# Side-chain swaps in a minibinder against a Tumebacillus acetyltransferase

Target, a GNAT family N-acetyltransferase from Tumebacillus: MAIRTEQITTEEQYGLALEIRMIVFVQEQNVPSEIEVDEYENEAIHVLAYDEAGRPVATGRIRPYTDGAGKMERIAVRKEGRGKGYGAAIMHKLEEIGREQGFVKFILEAQTHAETFYEKLGYANISDEPFLDAGIWHVRMVKQA

Starting minibinder, 63 residues: MTFEEKIEEFRRRYQALRREYPSRFSPEFLRAARAMYRGFWAANGLDEEQRAEVRRRVRAEFQ

The two are predicted to dock like this:
């Protein structure tokens, strides 16, 4: 069966996504909590993925960026859900939404340890060198929509 | 208008959109909000840093 994913349409669903983000980025990765929720929350389209028991295990968002691009951000999978396809399911859902929005390409800033994950989804590294953001090394990656 | 007055005008316009649309997550709201942002940036000549600052200053409204 395909992994269940959905666009967030309620405050309750958004709270579930924020819970995942707090666990993954703030608690596990030590991102300061005051910058995790940012000025783009209201402009982004957010998604959730659920496990077989109906529990939310992954989230991500896409927002308009420059040059007709959609920017993928806040891709997070709870520890117990890793290695089971939830990250790919989130990315596929965001790409579907992004095509519906008319974005011509997708851009993201991957943590360097996740570069191979995005490469397998068709993203290409366009950075000359990794860069530091919120204390974590990143590369910029792009995929044509 | 001063930059502070532009921030307050943006806040008022955003609040009006939130009252007009039943959900801030709906496609209708998202389209209207994006259109309002684009028009506001252009009408006020705001560069990217200024736009980010406006967003930060009114961030409480986005919750």
């Amino acid at each position: 069966m395909a992994i269940r994913t959905e666009q967030i349409t309620t405050e309750e669903q958004y709270g579930l996504a924020l819970e995942i983000r707090m666990i993954v980025f703030v608690q596990e990765q030590n991102v300061p909590s005051e910058i995790e929720v940012d000025e783009y929350e209201n402009e982004a389209i957010h998604v959730l993925a659920y496990d077989e028991a109906g529990r939310p295990v992954a989230t991500g968002r896409i927002r308009p960026y420059t040059d007709g691009a959609g920017k993928m951000e806040r891709i997070a999978v709870r520890k117990e859900g890793r290695g089971k396809g939830y990250g790919a399911a989130i990315m596929h859902k965001l790409e579907e939404i992004g095509r519906e929005q008319g974005f011509v390409k997708f851009i993201l800033e991957a943590q360097t340890h996740a570069e191979t994950f995005y490469e397998k989804l068709g993203y290409a590294n366009i950075s000359d060198e990794p860069f530091l953001d919120a204390g974590i090394w990143h590369v910029r990656m792009v995929k044509q929509a | 208008m001063t930059f502070e007055e532009k921030i307050e005008e943006f806040r008022r316009r955003y609040q009006a959109l939130r009252r007009e649309y039943p959900s801030r997550f709906s496609p209708e709201f998202l389209r209207a909000a994006r259109a309002m942002y684009r028009g506001f940036w252009a009408a006020n000549g705001l560069d990217e840093e200024q736009r980010a600052e406006v967003r930060r200053r009114v961030r409480a409204e986005f919750q």

The target site combined an acidic stretch around E39 and E43, a patch from I8 to Y14, and a surface including I45, P64 and Q101. The binder faced these mainly with helix 3, the loop after helix 1, and helix 2, respectively. All structures and binding outcomes here were predicted by computer, not measured.

## Round 1: R55->I/R56->H/R59->K/F62->Y

Binder R55 and R56 formed salt bridges with target E43 and E39, while R59 hydrogen-bonded to the target's V37 backbone and F62 touched its N42. The modelled interaction got weaker. No reliable pose emerged, so lost charge pairing is only a possible cause.

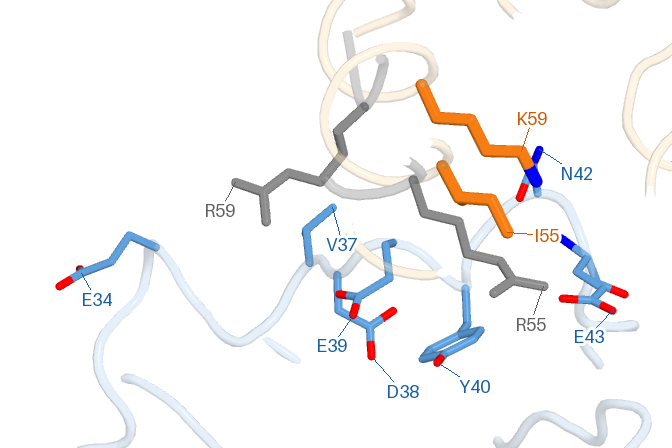
R59->K and R55->I overlaid on the earlier pose near target E39 and E43, with old side chains gray, new ones orange and target residues blue. The close-ups each come from a single predicted structure, whose polar contacts are dashed; some don't hold up in repeat predictions, and the text doesn't count them.

## Round 2: Y14->M/L30->I

Binder Y14 rested against target N42, and L30 against target I45. Predicted binding was essentially unchanged, and the start remained the running best. M14 made no lasting contact and I30 only grazed the surface, perhaps offset by a new hydrogen bond from binder R24 to target N42.

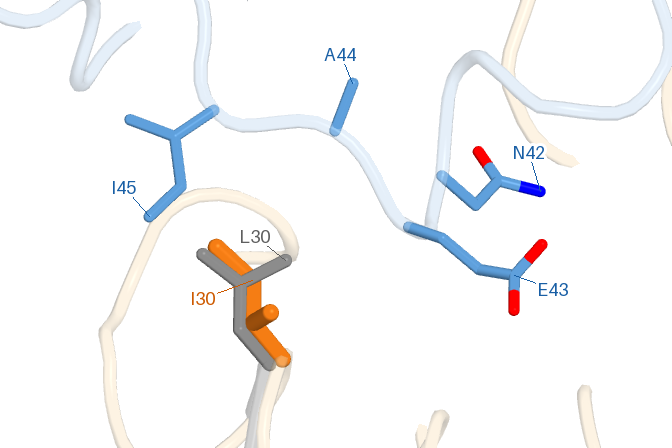
L30->I beside target N42 through I45.

## Round 3: S23->N/R59->Y

Binder S23 brushed target T9, and R59 lay along target V37 to E39. The pair was computed to be favorable and was kept. N23 hydrogen-bonded to the T9 backbone, while Y59 lay against target N42 and bonded to its neighbor E43. Either new attachment could explain the gain.

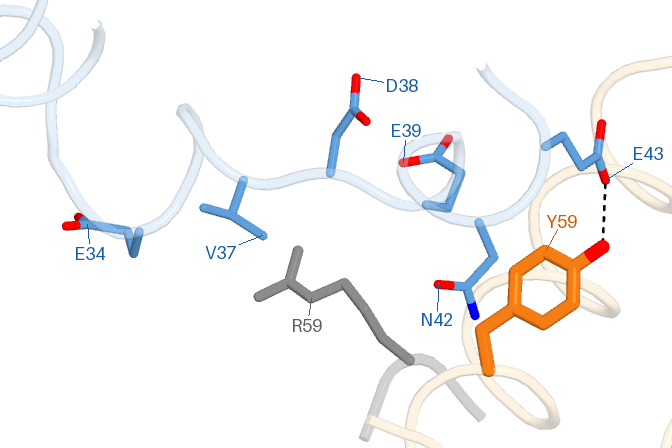
R59->Y among target V37, E39, N42 and E43.

## Round 4: F25->A/R55->K/Q63->N

Binder F25 covered the target's I8 to Y14 patch, R55 paired with target E43, and Q63 skimmed target N42. This variant was expected to be a much weaker binder. It could not be placed with confidence; removing the broad phenyl ring was one plausible cause.

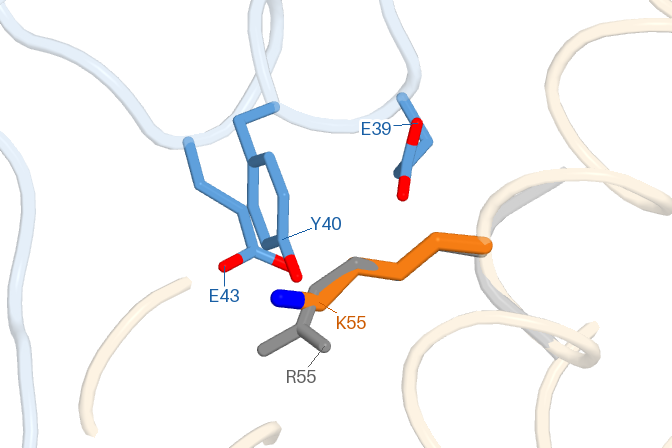
R55->K on the earlier pose, near target E39, Y40 and E43.

## Round 5: A33->Q/A35->R/A52->R

Of these binder alanines, only A52 reached the target, faintly, at E39 and Y40. The swaps were predicted to boost binding and entered the running best. Q33 hydrogen-bonded to the target's N42 backbone and R52 formed a salt bridge with its E39, while R35 stayed free. Longer polar side chains probably reached partners that alanine could not.

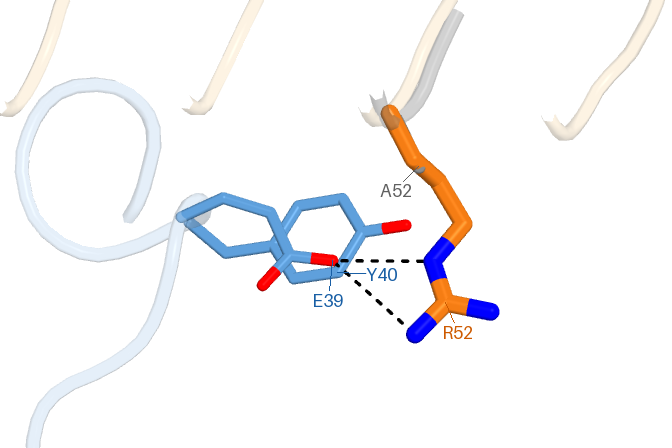
A52->R beside target E39 and Y40.

## Round 6: F25->Y/R55->Q

Binder F25 sat on the patch around target I8, and R55 bridged to target E43. The modelled interaction became much weaker. Y25 kept the packing and added a hydrogen bond to target E11, but Q55 lacked the salt bridge and binder N23 lost its bond to target T9. The missing charge or a disturbed loop may have been responsible.

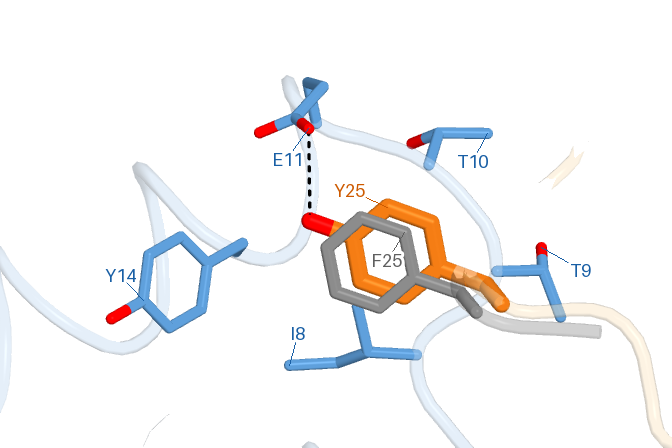
F25->Y against target I8 through E11 and Y14.

## Round 7: E48->A/Q63->E

Binder E48 had no stable partner, and Q63 just reached target N42. These swaps were computed to be strongly unfavorable. Neither new residue engaged the target, and although binder R56 and Y59 lost some packing, the contacts did not explain so large a drop.

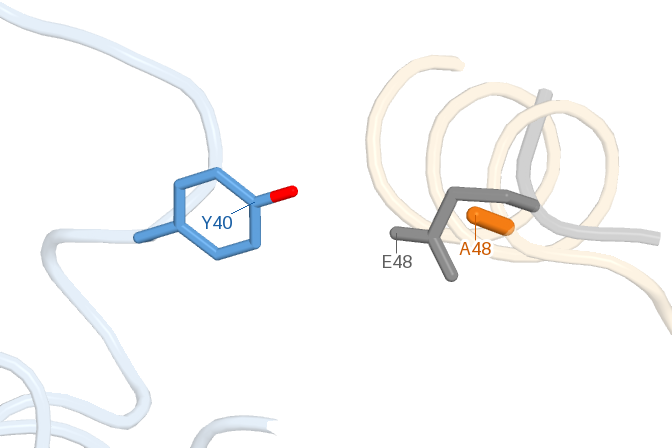
E48->A with target Y40.

## Round 8: Y14->E/R34->Q/Q63->L

Binder R34 lay against target P64 and F103 and bonded to the backbone of target Q101; binder Y14 and Q63 grazed target N42. Predicted binding diminished sharply. Q34 still reached P64 and Q101 but lost F103, E14 made no lasting contact, and L63 brushed target V37. Arginine's reach may have mattered, as may adding negative charge near an acidic surface.

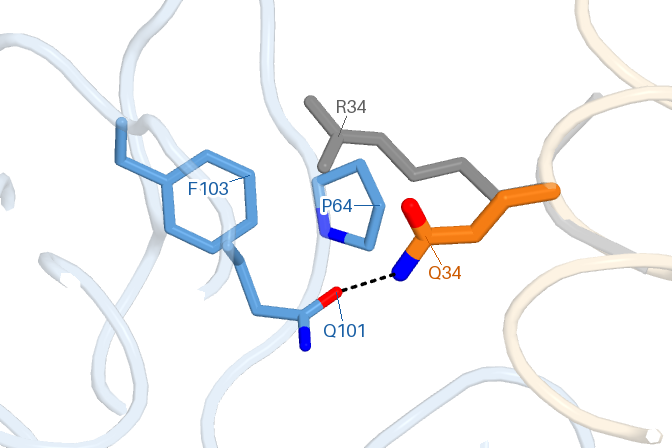
R34->Q with target P64, Q101 and F103.

## Round 9: Q33->E/Y37->W/Q63->E

Binder Q33 bonded to the backbone of target N42, which Q63 lightly touched, and Y37 leaned on target E43. A weaker binder was expected from this set. The pose shifted, with W37 reaching target P64, E33 losing the hydrogen bond, and binder R34 leaving target P64 and F103. Added bulk or negative charge could have displaced helix 2.

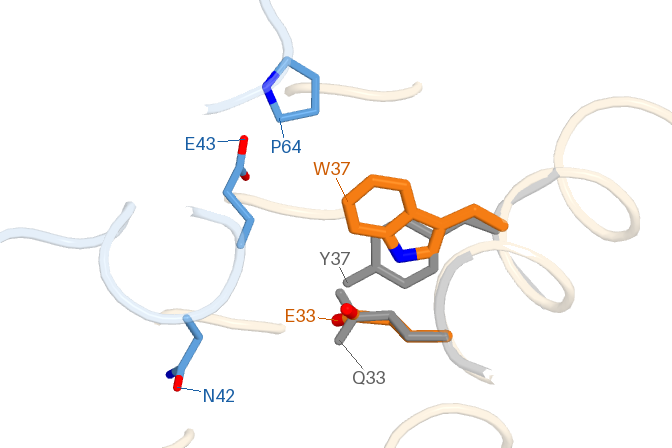
Y37->W and Q33->E near target N42, E43 and P64, with the old binder overlaid on the new pose.

## Round 10: R19->E/L30->K/Y37->V/R38->F

Binder L30 touched target I45 and Y37 touched target E43, while R19 and R38 had no steady partners. The modelled interaction got much stronger, and all four swaps were carried forward.

K30 kept the I45 contact and hydrogen-bonded to the backbones of target N42 and A44. Lysine can do both because its hydrocarbon stem ends in an amino group suited to carbonyl oxygens. F38 settled against target P64 and Y65, natural partners for an aromatic ring. V37 still touched E43, and E19 stayed free. K30 and F38 seemed the likeliest contributors, though neither was tested alone.

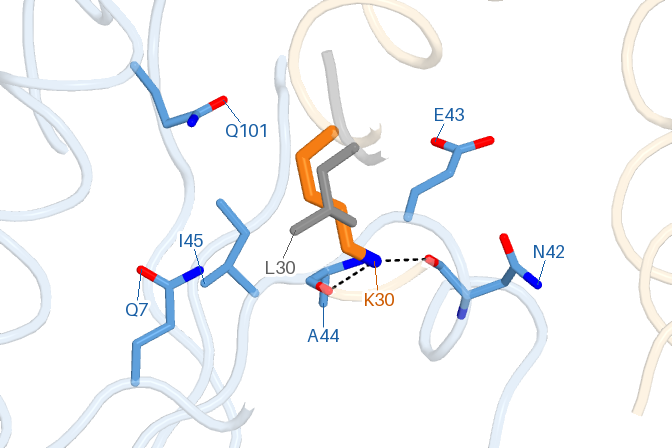
L30->K beside target N42, A44 and I45.

## Round 11: K30->T/R31->S

Binder K30 held the target backbone at N42 and A44, and R31 skimmed target E100 and Q101. The pair was predicted to diminish binding greatly. T30 retained only the packing on target I45, S31 lost touch, and binder F25 and P27 lost their backbone hydrogen bonds. Threonine was probably too short to stand in for lysine.

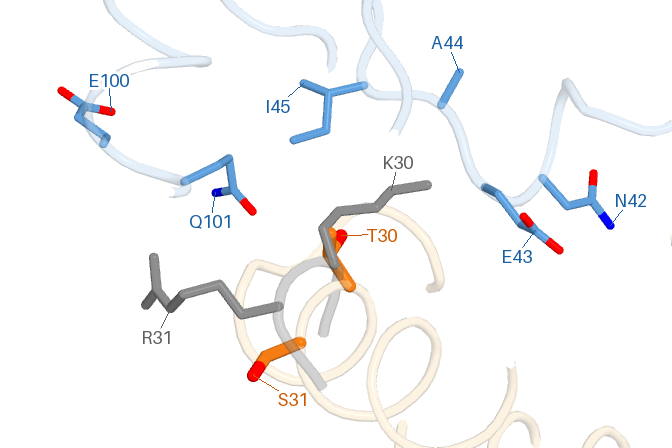
K30->T and R31->S near target N42, A44, I45 and E100.

## Round 12: N23->K/R24->Y/P27->H/V37->K

Binder N23, R24, P27 and V37 contacted target T9, E11, Q101 and E43, respectively. The combination was computed to be highly unfavorable. Without a trustworthy pose, losing the R24 salt bridge or proline's rigidity remained only candidate explanations.

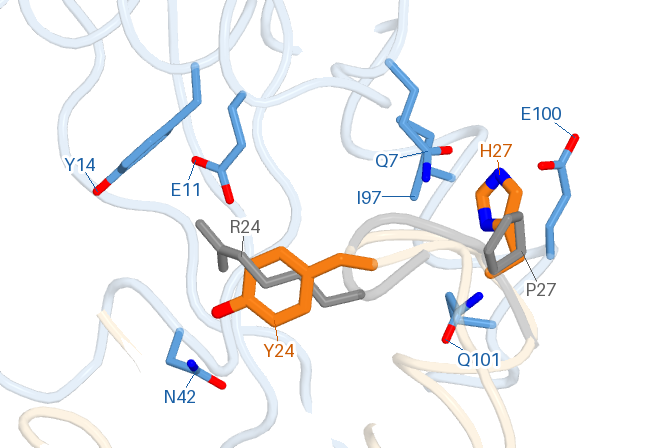
R24->Y and P27->H on the earlier pose, near target E11 and Q101.

## Round 13: R24->Q/K30->T/V37->L/Y59->E

Binder R24 paired with target E11, K30 bonded to the target backbone, and V37 and Y59 both met target E43. The result was expected to bind far more weakly. Its placement was uncertain, but removing two positive charges and adding a negative one likely suited this acidic site poorly.

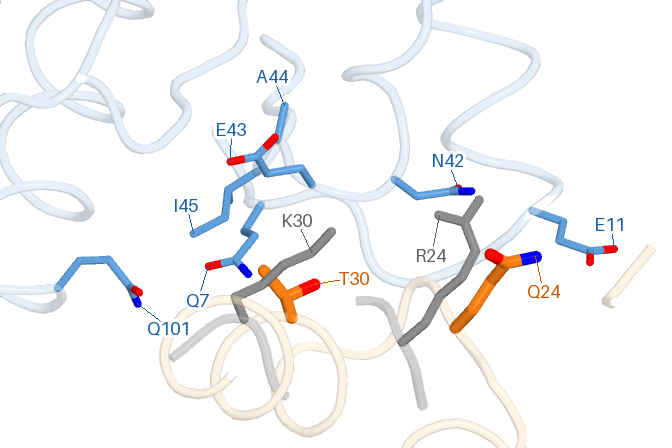
K30->T and R24->Q with target E11, N42 and A44.

## Round 14: V37->Y/F38->R/R52->Q

Binder V37 touched target E43, F38 rested on target P64 and Y65, and R52 paired with target E39. Here the modelled interaction weakened greatly. Y37 kept the E43 contact, R38 found no partner, and Q52 traded the salt bridge for a hydrogen bond to target Y40. Both the lost ring and the lost ion pair may have contributed.

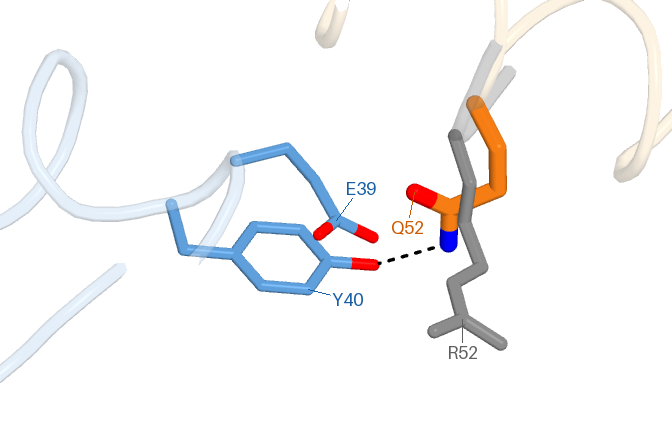
R52->Q beside target E39 and Y40.

## Round 15: R24->H/R52->W

These binder arginines formed salt bridges with target E11 and E39. Replacing them was predicted to diminish binding severely. No dependable pose resulted, perhaps because largely neutral rings could not replace either charge pair.

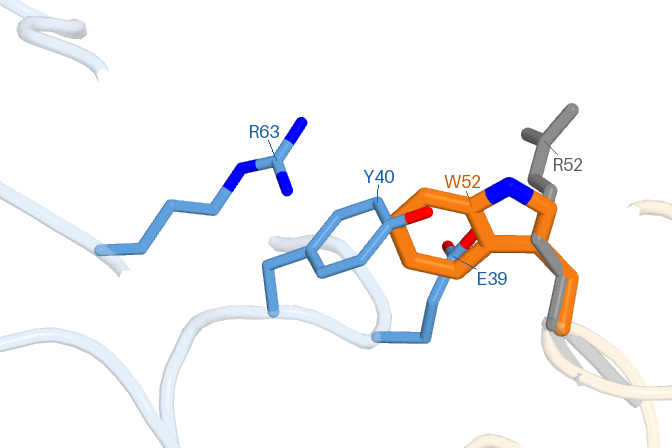
R52->W on the earlier pose, near target E39, Y40 and R63.

## Round 16: R52->L/R56->E

Both binder arginines paired with target E39. The swaps were computed to be very unfavorable. L52 lay against target Y65 and T66 instead, while E56 sat close to E39, suggesting that repulsion had replaced attraction.

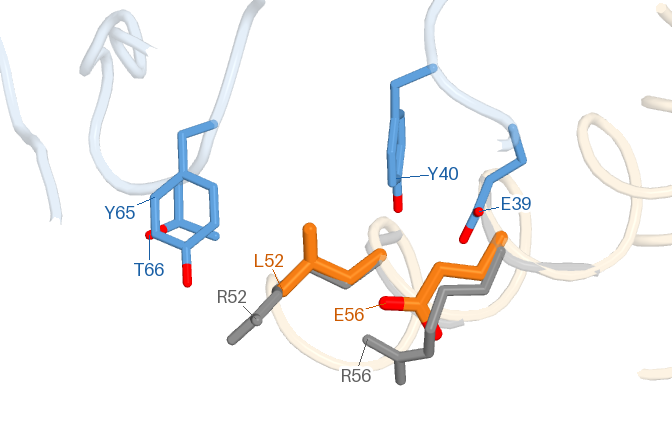
R52->L and R56->E near target E39, Y40, Y65 and T66, with the old binder overlaid on the new pose.

## Round 17: R24->K/R55->T/R56->E

Binder R24, R55 and R56 bridged to target E11, E43 and E39, respectively. A much weaker binder was predicted. K24 preserved its salt bridge, whereas T55 and E56 kept only packing contacts, pointing to the charge on helix 3 as the likelier cause.

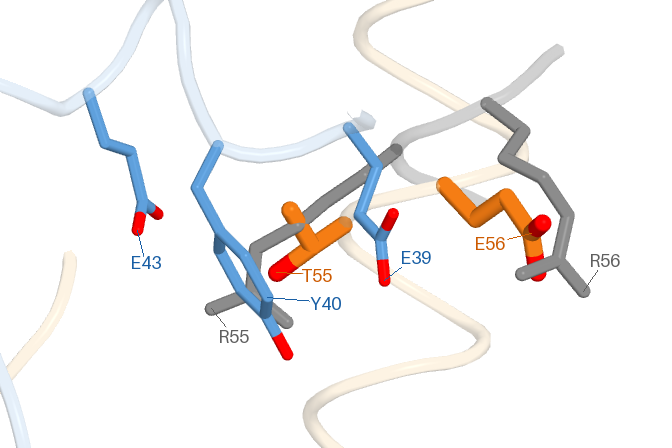
R55->T and R56->E beside target E39, Y40 and E43.

## What this target wants from a binder

The best design came from round 10 and was expected to be a far stronger binder than the start. It carried R19->E/S23->N/L30->K/A33->Q/A35->R/Y37->V/R38->F/A52->R/R59->Y.

Final sequence: MTFEEKIEEFRRRYQALREEYPNRFSPEFKRAQRRMVFGFWAANGLDEEQRREVRRRVYAEFQ

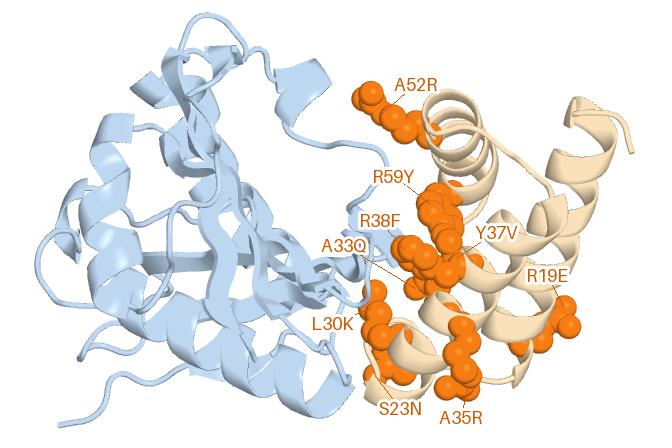
The final complex, with the target pale blue, the binder pale orange and side chains that differ from the start as orange spheres.

Because swaps always came in groups, preferences at single positions are inferences. The predictions favored positive binder side chains facing the target's glutamates: R24 at E11, R52 and R56 at E39, and R55 at E43. They also favored aromatic rings, with binder F25 on the target's I8 to Y14 patch, F38 on its P64 and Y65, and Y59 on its N42 and E43. Hydrogen-bond donors completed the interface: binder N23, K30 and R34 reached the target backbone, and Q33 met target N42. A small valine sufficed at binder position 37.

The predictions argued against neutralizing or reversing the interface's positive charges, shortening binder K30 or R34, removing the rings, or adding acidic residues near this already acidic surface.